# Reading a nanobody interface on a Mariprofundus porin

The starting design is a nanobody modelled with all three CDR loops against its target, a porin family protein (possibly a single domain) from an unclassified Mariprofundus.

Target sequence: MKKILLMTTALLLTQANAAQAIEIEPYAGIGLGIFELEPGANKKTTIGGFGFVGANLHEYFATEFRVGTTGAEQREERTIVLSEEFQVNWFVSAFAKPKIEVADGFDLYALAGFSTVNASHTPANSLIKTTKSSTGFSYGLGGTYRYNDRFTIGMEWARFSTKADLATKNTSFSGLDVNGFTTTFAYNY

Starting nanobody: EVQLVESGGGLVQAGGSLGLSCSASGLILGFLRNGWYRQAPGKQREFVARILATGTTVYADTVKGRFTISRDNAKNTVYLQMNSLKPEDTAVYYCSSELGRRNIYWGQGTLVTVSS

Backbone model:
Amino acid sequence: MKKILLMTTALLLTQANAAQAIEIEPYAGIGLGIFELEPGANKKTTIGGFGFVGANLHEYFATEFRVGTTGAEQREERTIVLSEEFQVNWFVSAFAKPKIEVADGFDLYALAGFSTVNASHTPANSLIKTTKSSTGFSYGLGGTYRYNDRFTIGMEWARFSTKADLATKNTSFSGLDVNGFTTTFAYNY
Amino acid sequence: EVQLVESGGGLVQAGGSLGLSCSASGLILGFLRNGWYRQAPGKQREFVARILATGTTVYADTVKGRFTISRDNAKNTVYLQMNSLKPEDTAVYYCSSELGRRNIYWGQGTLVTVSS
Repeated sequence: MKKILLMTTALLLTQANAAQAIEIEPYAGIGLGIFELEPGANKKTTIGGFGFVGANLHEYFATEFRVGTTGAEQREERTIVLSEEFQVNWFVSAFAKPKIEVADGFDLYALAGFSTVNASHTPANSLIKTTKSSTGFSYGLGGTYRYNDRFTIGMEWARFSTKADLATKNTSFSGLDVNGFTTTFAYNY
Repeated sequence: EVQLVESGGGLVQAGGSLGLSCSASGLILGFLRNGWYRQAPGKQREFVARILATGTTVYADTVKGRFTISRDNAKNTVYLQMNSLKPEDTAVYYCSSELGRRNIYWGQGTLVTVSS
């Protein structure tokens, strides 16, 4: 009598055979790319990255957690101390990741979840740096290619819509929006 | 309990045709990645054909143009139509179904013998 009694809490997965244990596929990796920071009228483009861990719970569904940062030196001009500055110190994200295999080894996926962004703002004509954390909805789209049983590469766009009131607290606009365009590399356990 | 049952194997002359089928219980094959593999005596199991949930098909180079995989979701059955058979196609053919990348279910296999 063979029962796969691998203890799996399938909170995010329900099948017609709910009593059957599902062996999940954990993965971990990194993403690197370009991040557009939108703290108001002006965009700032910087290089950034993240590490991630996740699990393929189903061929149609994964969960993923990320920790990342963008370049602290996104300051393009350091000519005067009077310039307004923004930086993303770190972010953490939790995503639901629906996916579908559209060609052998090639998946398309979407992301929906939440990110907490810790960002800093130095107002113009000020030496005082204000740091705040804010949580907002995040979403994205991407594709992955599984080269073999162990390695996956991918490309992704993701948007973080936070309500951090760092740059525009005293205006009709508030929040920091971030667009990330990244290449990902993962190892599947 | 999940079961995959192959049928349709047998003896056939070279150049002939044979259709295999694989019926499933405990799984809905239309949502899954399904495939056929084969193992000749003394050899490792090798990939033959795969059909994705989307209906996209993939074939090993050695069978491309001769074999056709298909699925009938209403009957919960996957088929392998094998044409222009060669003695090298002699093997035990296994049906597979993947529930996630880690849960692979196999049938017991059906023997196909191609005589010259």

Numbering runs sequentially along each chain, with no antibody scheme. All structures here are predictions, and every outcome comes from scoring their interfaces rather than from measurement.

Binder F31 in CDR1 rests on target Y60. Binder R33, R50 and R101 form salt bridges in an acidic patch made by target E101 and D104, while CDR3 also reaches target I22, E23 and E59. Mutations always refer to the binder. Each mutant is built on and compared with the reference, the best design so far.

## 1. What does L52->T + N103->Q + Y105->F do?

It ranks far worse. Binder L52 in CDR2 lay against target E101 and A103, N103 hydrogen-bonded to the target's E23 backbone, and Y105 only grazed target Q20. The mutant cannot be placed reliably, so contacts do not reveal which change matters.

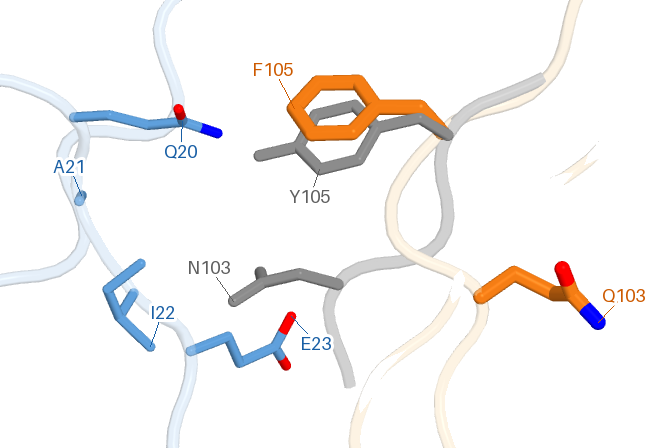
N103->Q and Y105->F overlaid on the reference pose near target Q20, I22 and E23, with old side chains gray, new ones orange and target residues blue. These views use one predicted model apiece and draw its polar contacts as dashes; some don't hold up in repeat predictions, and the text doesn't count them.

## 2. How does G30->N + R33->N + T54->S fare?

The result is a predicted loss. Binder N33 hydrogen-bonds to target E101, where arginine formed salt bridges with both E101 and D104. The smaller S54 leaves target I100, and N30 finds no lasting partner. Binder R50 picks up E101, but this may not repay the lost charge.

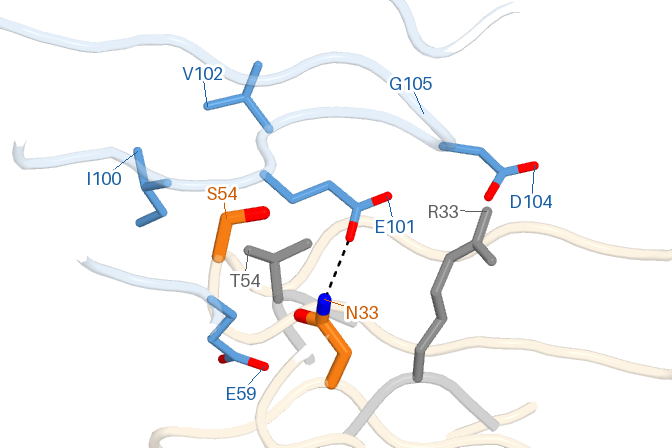
R33->N and T54->S near target I100, E101 and D104.

## 3. What follows from G30->W + L99->E?

This mutant is inferior by the score. Binder W30 adds bulk without a stable contact. In CDR3, E99 gives up leucine's contact with target I22 and brushes E23, plausibly an unwelcome meeting of acids. The pose shifts, and binder N103 loses its hydrogen bond.

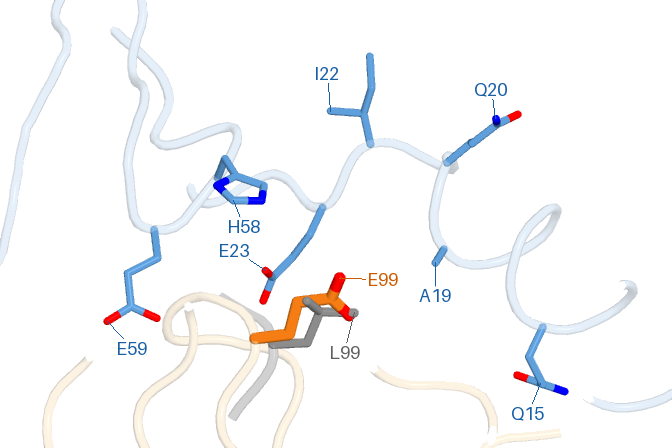
L99->E beside target I22 and E23.

## 4. Where does G26->Q + R33->S + L99->Y land?

It ranks worse. Binder Y99 keeps the contact with target I22, and position 26 stays off the interface. Binder S33 hydrogen-bonds to target E59 but cannot form arginine's salt bridges. The missing charge is again a suspect, although no mutant isolates it.

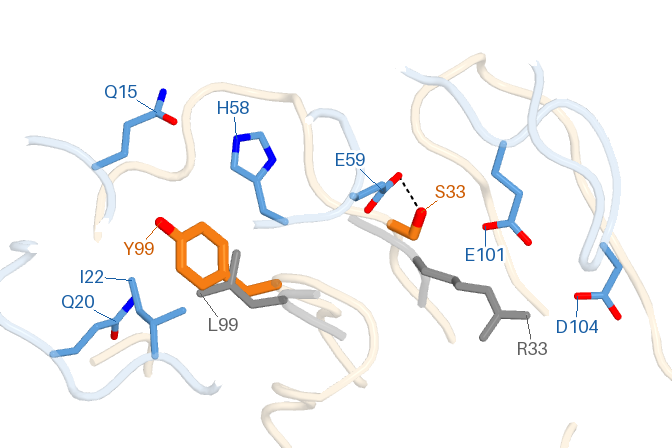
R33->S and L99->Y near target I22, E59, E101 and D104.

## 5. What happens with G26->Q + F31->Y + R101->Y?

The combination is predicted to stabilize the complex and becomes the reference. Binder Y31 lies against target H58 as well as Y60, and bonds backbone to backbone with E59. Binder Y101 gives up a salt bridge to target E101 but spreads over R146, N148 and D149, probably relieving repulsion between the old arginine and R146. Binder Q26 remains out of contact.

The pose shifts too. Binder L99 leaves target I22 for a site lined by I24, E25 and N56 through E59, and binder A53 hydrogen-bonds through its backbone to target Y60. The gain belongs to the set as a whole.

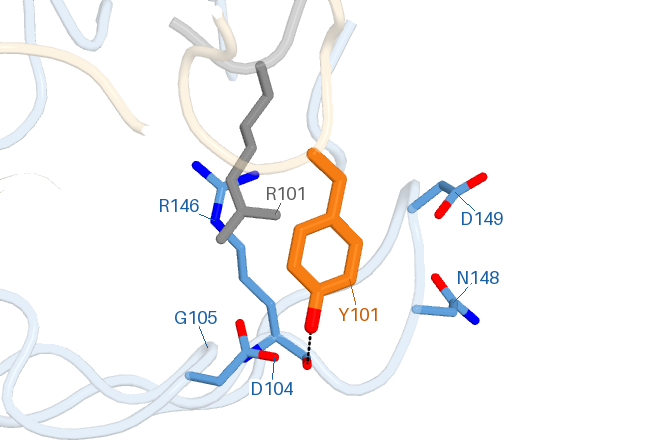
R101->Y near target R146, N148 and D149, with the old binder overlaid on the new pose.

## 6. How does Y31->E + L32->V + R33->N compare?

It is predicted to bind far worse, and no dependable pose emerges. Binder 31 loses the ring that met target H58 and Y60, R33's salt bridges go, and the lightly engaged position 32 shrinks. CDR1 turns more negative beside an acidic surface, a likely liability.

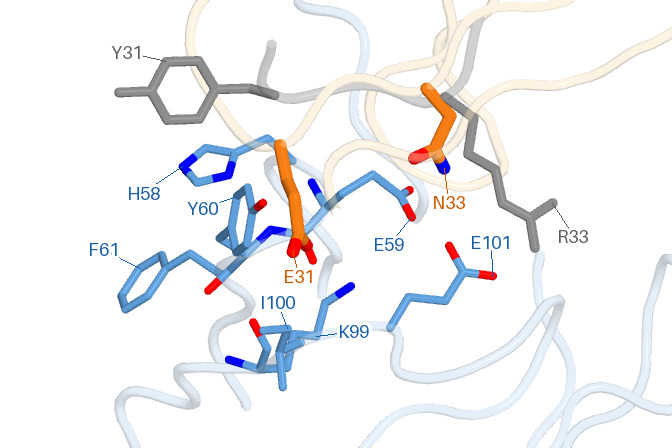
Y31->E and R33->N overlaid on the reference pose near target H58, E59, Y60 and E101.

## 7. What comes of T54->Y + R102->F?

A large predicted loss follows, with the binder's placement uncertain. Binder T54 fitted against target Y60 and I100, where tyrosine may be too bulky. Binder R102 hydrogen-bonded to the target's I24 backbone, which a phenylalanine side chain cannot do.

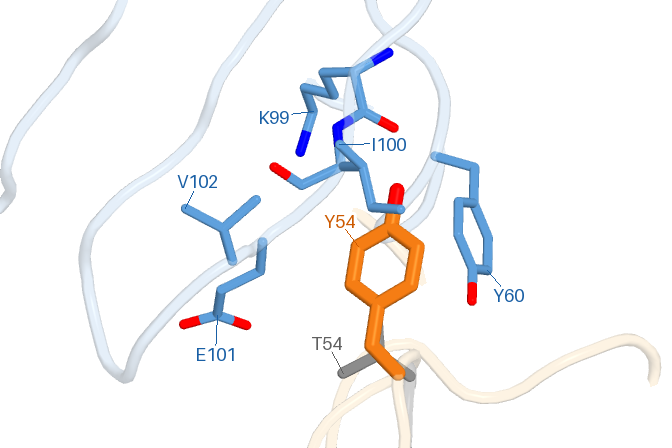
T54->Y overlaid on the reference pose near target Y60 and I100.

## 8. What is the effect of Y31->F + L99->M?

The pair ranks far worse, conservative as it looks. Binder F31 only skims target H58, E59 and Y60, and M99 holds none of leucine's contacts. The site may need leucine's branched shape, the tyrosine hydroxyl, or both.

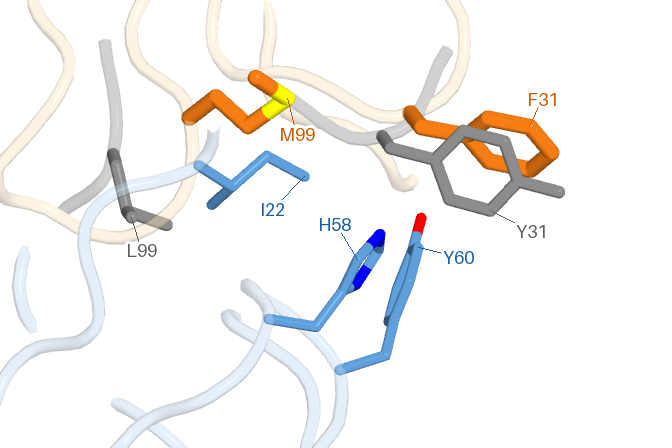
L99->M and Y31->F near target I22, H58 and Y60, with the old binder overlaid on the new pose.

## 9. Where does Y31->D + V58->H + L99->N stand?

It is far inferior by the score and yields no trustworthy pose. Small polar residues replace binder Y31 and L99, which flanked target H58, and probably cannot cover the same surface. The effect of replacing binder V58, beside target D104, cannot be separated.

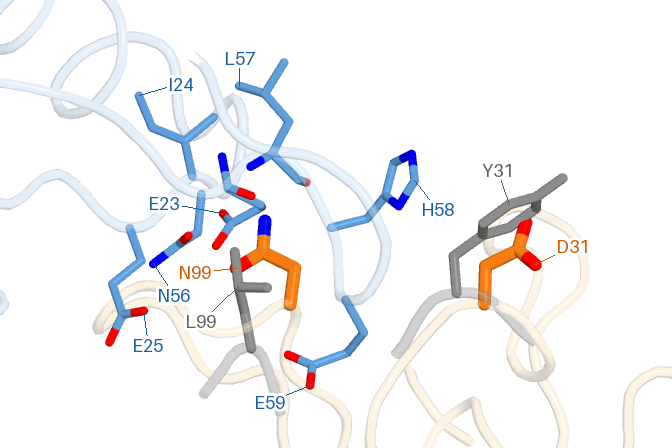
L99->N and Y31->D overlaid on the reference pose near target I24, N56, H58 and E59.

## 10. What does L99->P + I104->V bring?

It is predicted to destabilize the complex. Binder P99 touches target E23 instead of filling leucine's site, while the shorter V104 loses E23. The pose moves, and new hydrogen bonds from CDR1 to target A21 and E23 apparently do not make up for those lost at E59 and Y60.

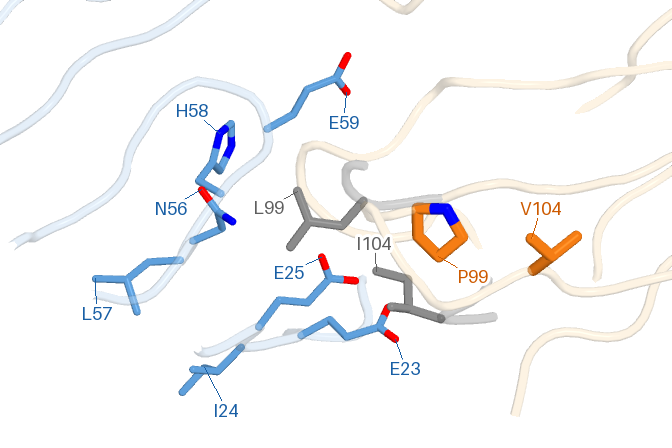
L99->P and I104->V near target E23, I24, N56 and H58.

## 11. How does Y101->L + R102->Y turn out?

Predicted binding is far worse, and the model settles on no clear arrangement. Binder 101 loses the ring that covered target R146, N148 and D149, and binder 102 loses the arginine that bonded to target I24. Either could be responsible.

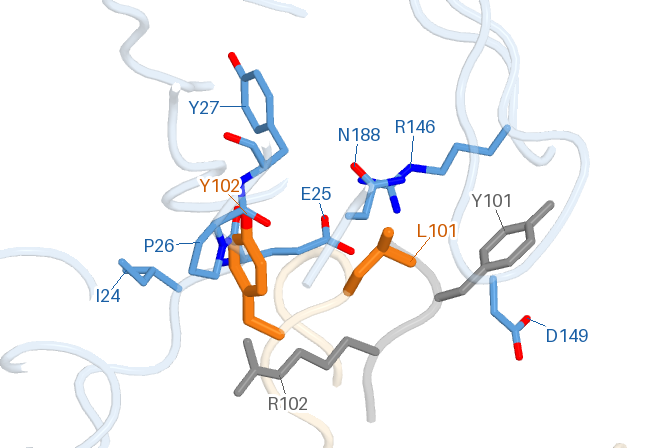
R102->Y and Y101->L overlaid on the reference pose near target I24, R146 and D149.

## 12. What happens with V58->T + L99->R + Y101->R?

This mutant ranks far worse. Binder R99 hydrogen-bonds to the backbone of target E23 and N56, and R101 forms a salt bridge with target D104, which T58 no longer touches. However, binder Y31 and G100 both lose their backbone bonds to target E59. Extra positive charge seems a poor substitute for fit, even among acids.

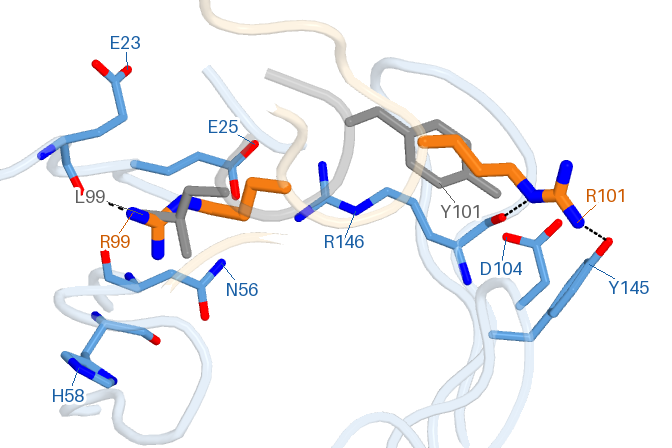
L99->R and Y101->R near target E23, N56, D104 and R146.

## 13. How does L52->F + E98->R + Y105->I do?

It gives a large predicted loss and no reliable pose. Binder L52 sat against target E101, where a ring might crowd. Binder E98 was only marginally near target E59, and Y105 lay against E23. The contacts do not single out a cause.

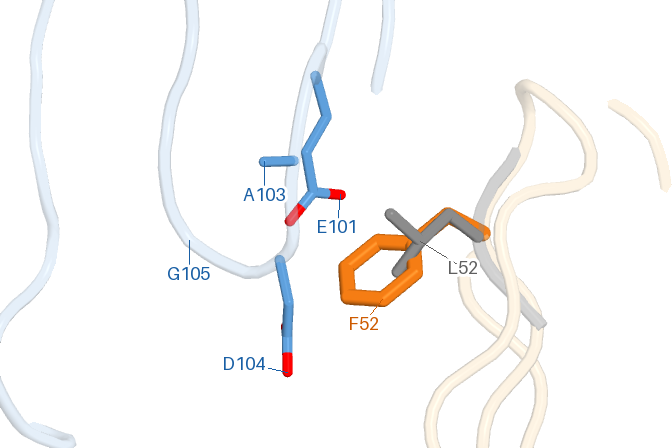
L52->F overlaid on the reference pose near target E101, A103 and D104.

## 14. What results from V58->T + Y101->R + I104->T?

The mutant is predicted to bind far worse, with its position unresolved. Threonines replace the nonpolar binder residues that touched target D104 and E23. Arginine at binder 101 may also bring back repulsion from target R146.

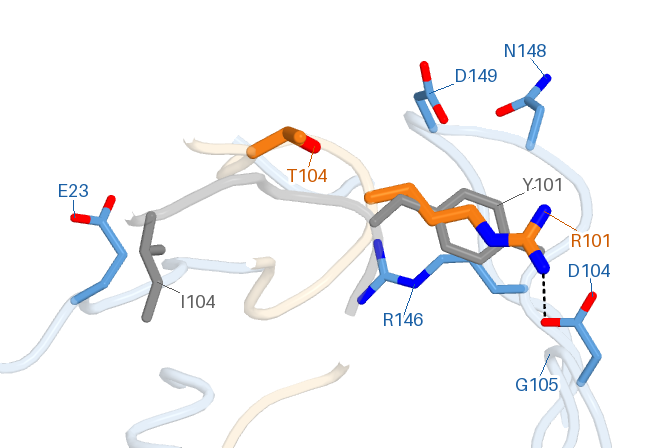
Y101->R and I104->T near target E23, D104 and R146.

## 15. What does Q26->G + L32->F change?

It brings a predicted gain and becomes the reference. Binder L32 only grazed target E59, whereas F32 sits against H58, adding an aromatic neighbour to the histidine. Position 26 has no lasting contact either way, so F32 is the likelier contributor. The gain comes despite binder R50 losing its salt bridge to target D104, and L99 its contact with E59.

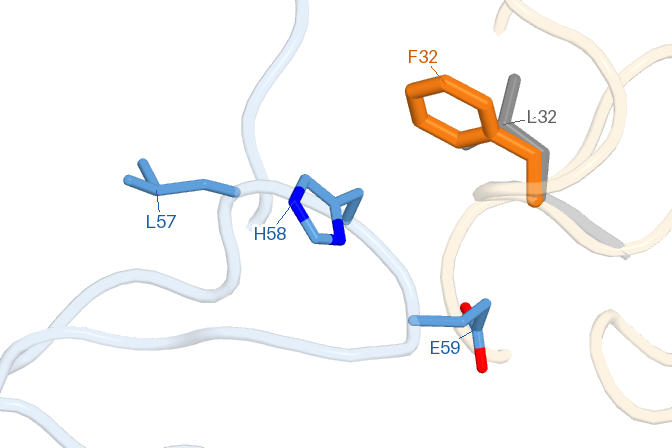
L32->F near target L57, H58 and E59.

## 16. How does Y31->G + F32->Y + L99->G rank?

It ranks far worse. The glycines strip away side chains that met target H58, and binder Y32 hydrogen-bonds to the target's A21 backbone instead of resting on H58. The pose shifts and CDR2 lets go of target Y60, suggesting that the loops position one another.

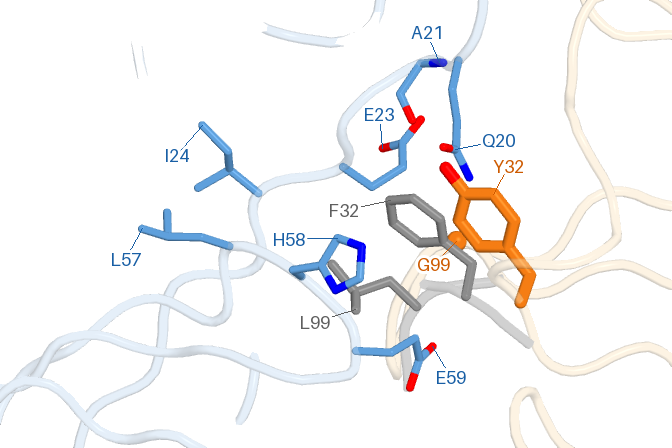
L99->G and F32->Y near target A21, I24 and H58.

## 17. What is the outcome of Y31->I + L99->A?

The pair is predicted to destabilize the complex greatly. Binder I31 only brushes target E59 and Y60, and A99 just reaches E23. In the shifted pose, binder F32 loses target H58 too. Nonpolar character alone appears insufficient without the right size and shape.

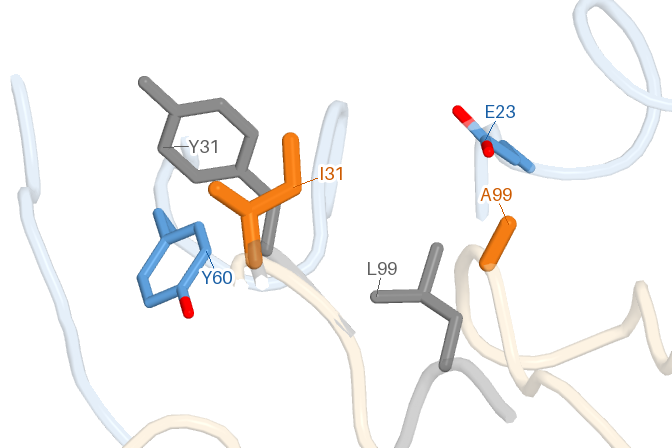
L99->A and Y31->I near target E23 and Y60, with the old binder overlaid on the new pose.

## The final design

Mutant 15 is the best overall, ranking far better than the start with a confidently predicted interface. Its net changes are F31->Y + L32->F + R101->Y.

Final nanobody: EVQLVESGGGLVQAGGSLGLSCSASGLILGYFRNGWYRQAPGKQREFVARILATGTTVYADTVKGRFTISRDNAKNTVYLQMNSLKPEDTAVYYCSSELGYRNIYWGQGTLVTVSS

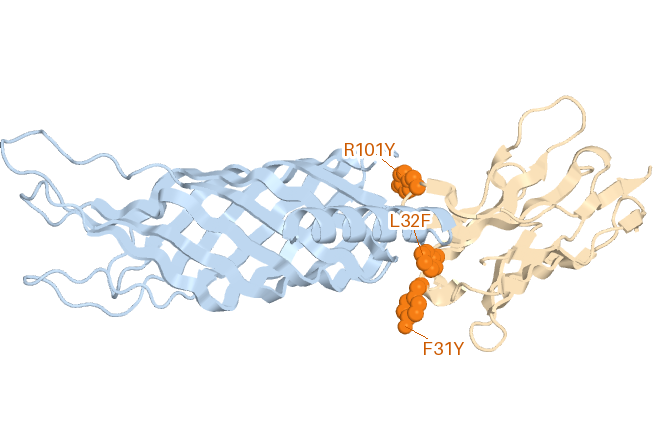
The whole final complex, with the target pale blue, the binder pale orange and side chains that differ from the start as orange spheres.

## What this target wants

The predictions favor close coverage of target H58, E59 and Y60: tyrosine at binder 31, phenylalanine at 32, and leucine at 99 reaching across I24, E25 and N56 through H58. Backbone hydrogen bonds from binder Y31, A53 and G100 support this arrangement.

Around that core, they favor arginine at binder 33 for target E101 and D104, and tyrosine at binder 101 against target R146, N148 and D149. Binder L52 and T54 meet the target near E101, while R102, I104 and Y105 gather at target E23.

The changes to avoid, by these predictions, are small or acidic residues at binder 31, replacing L99, removing the charge at 33 and returning arginine to 101. Since every mutant combines mutations, these preferences remain inferences from the pattern.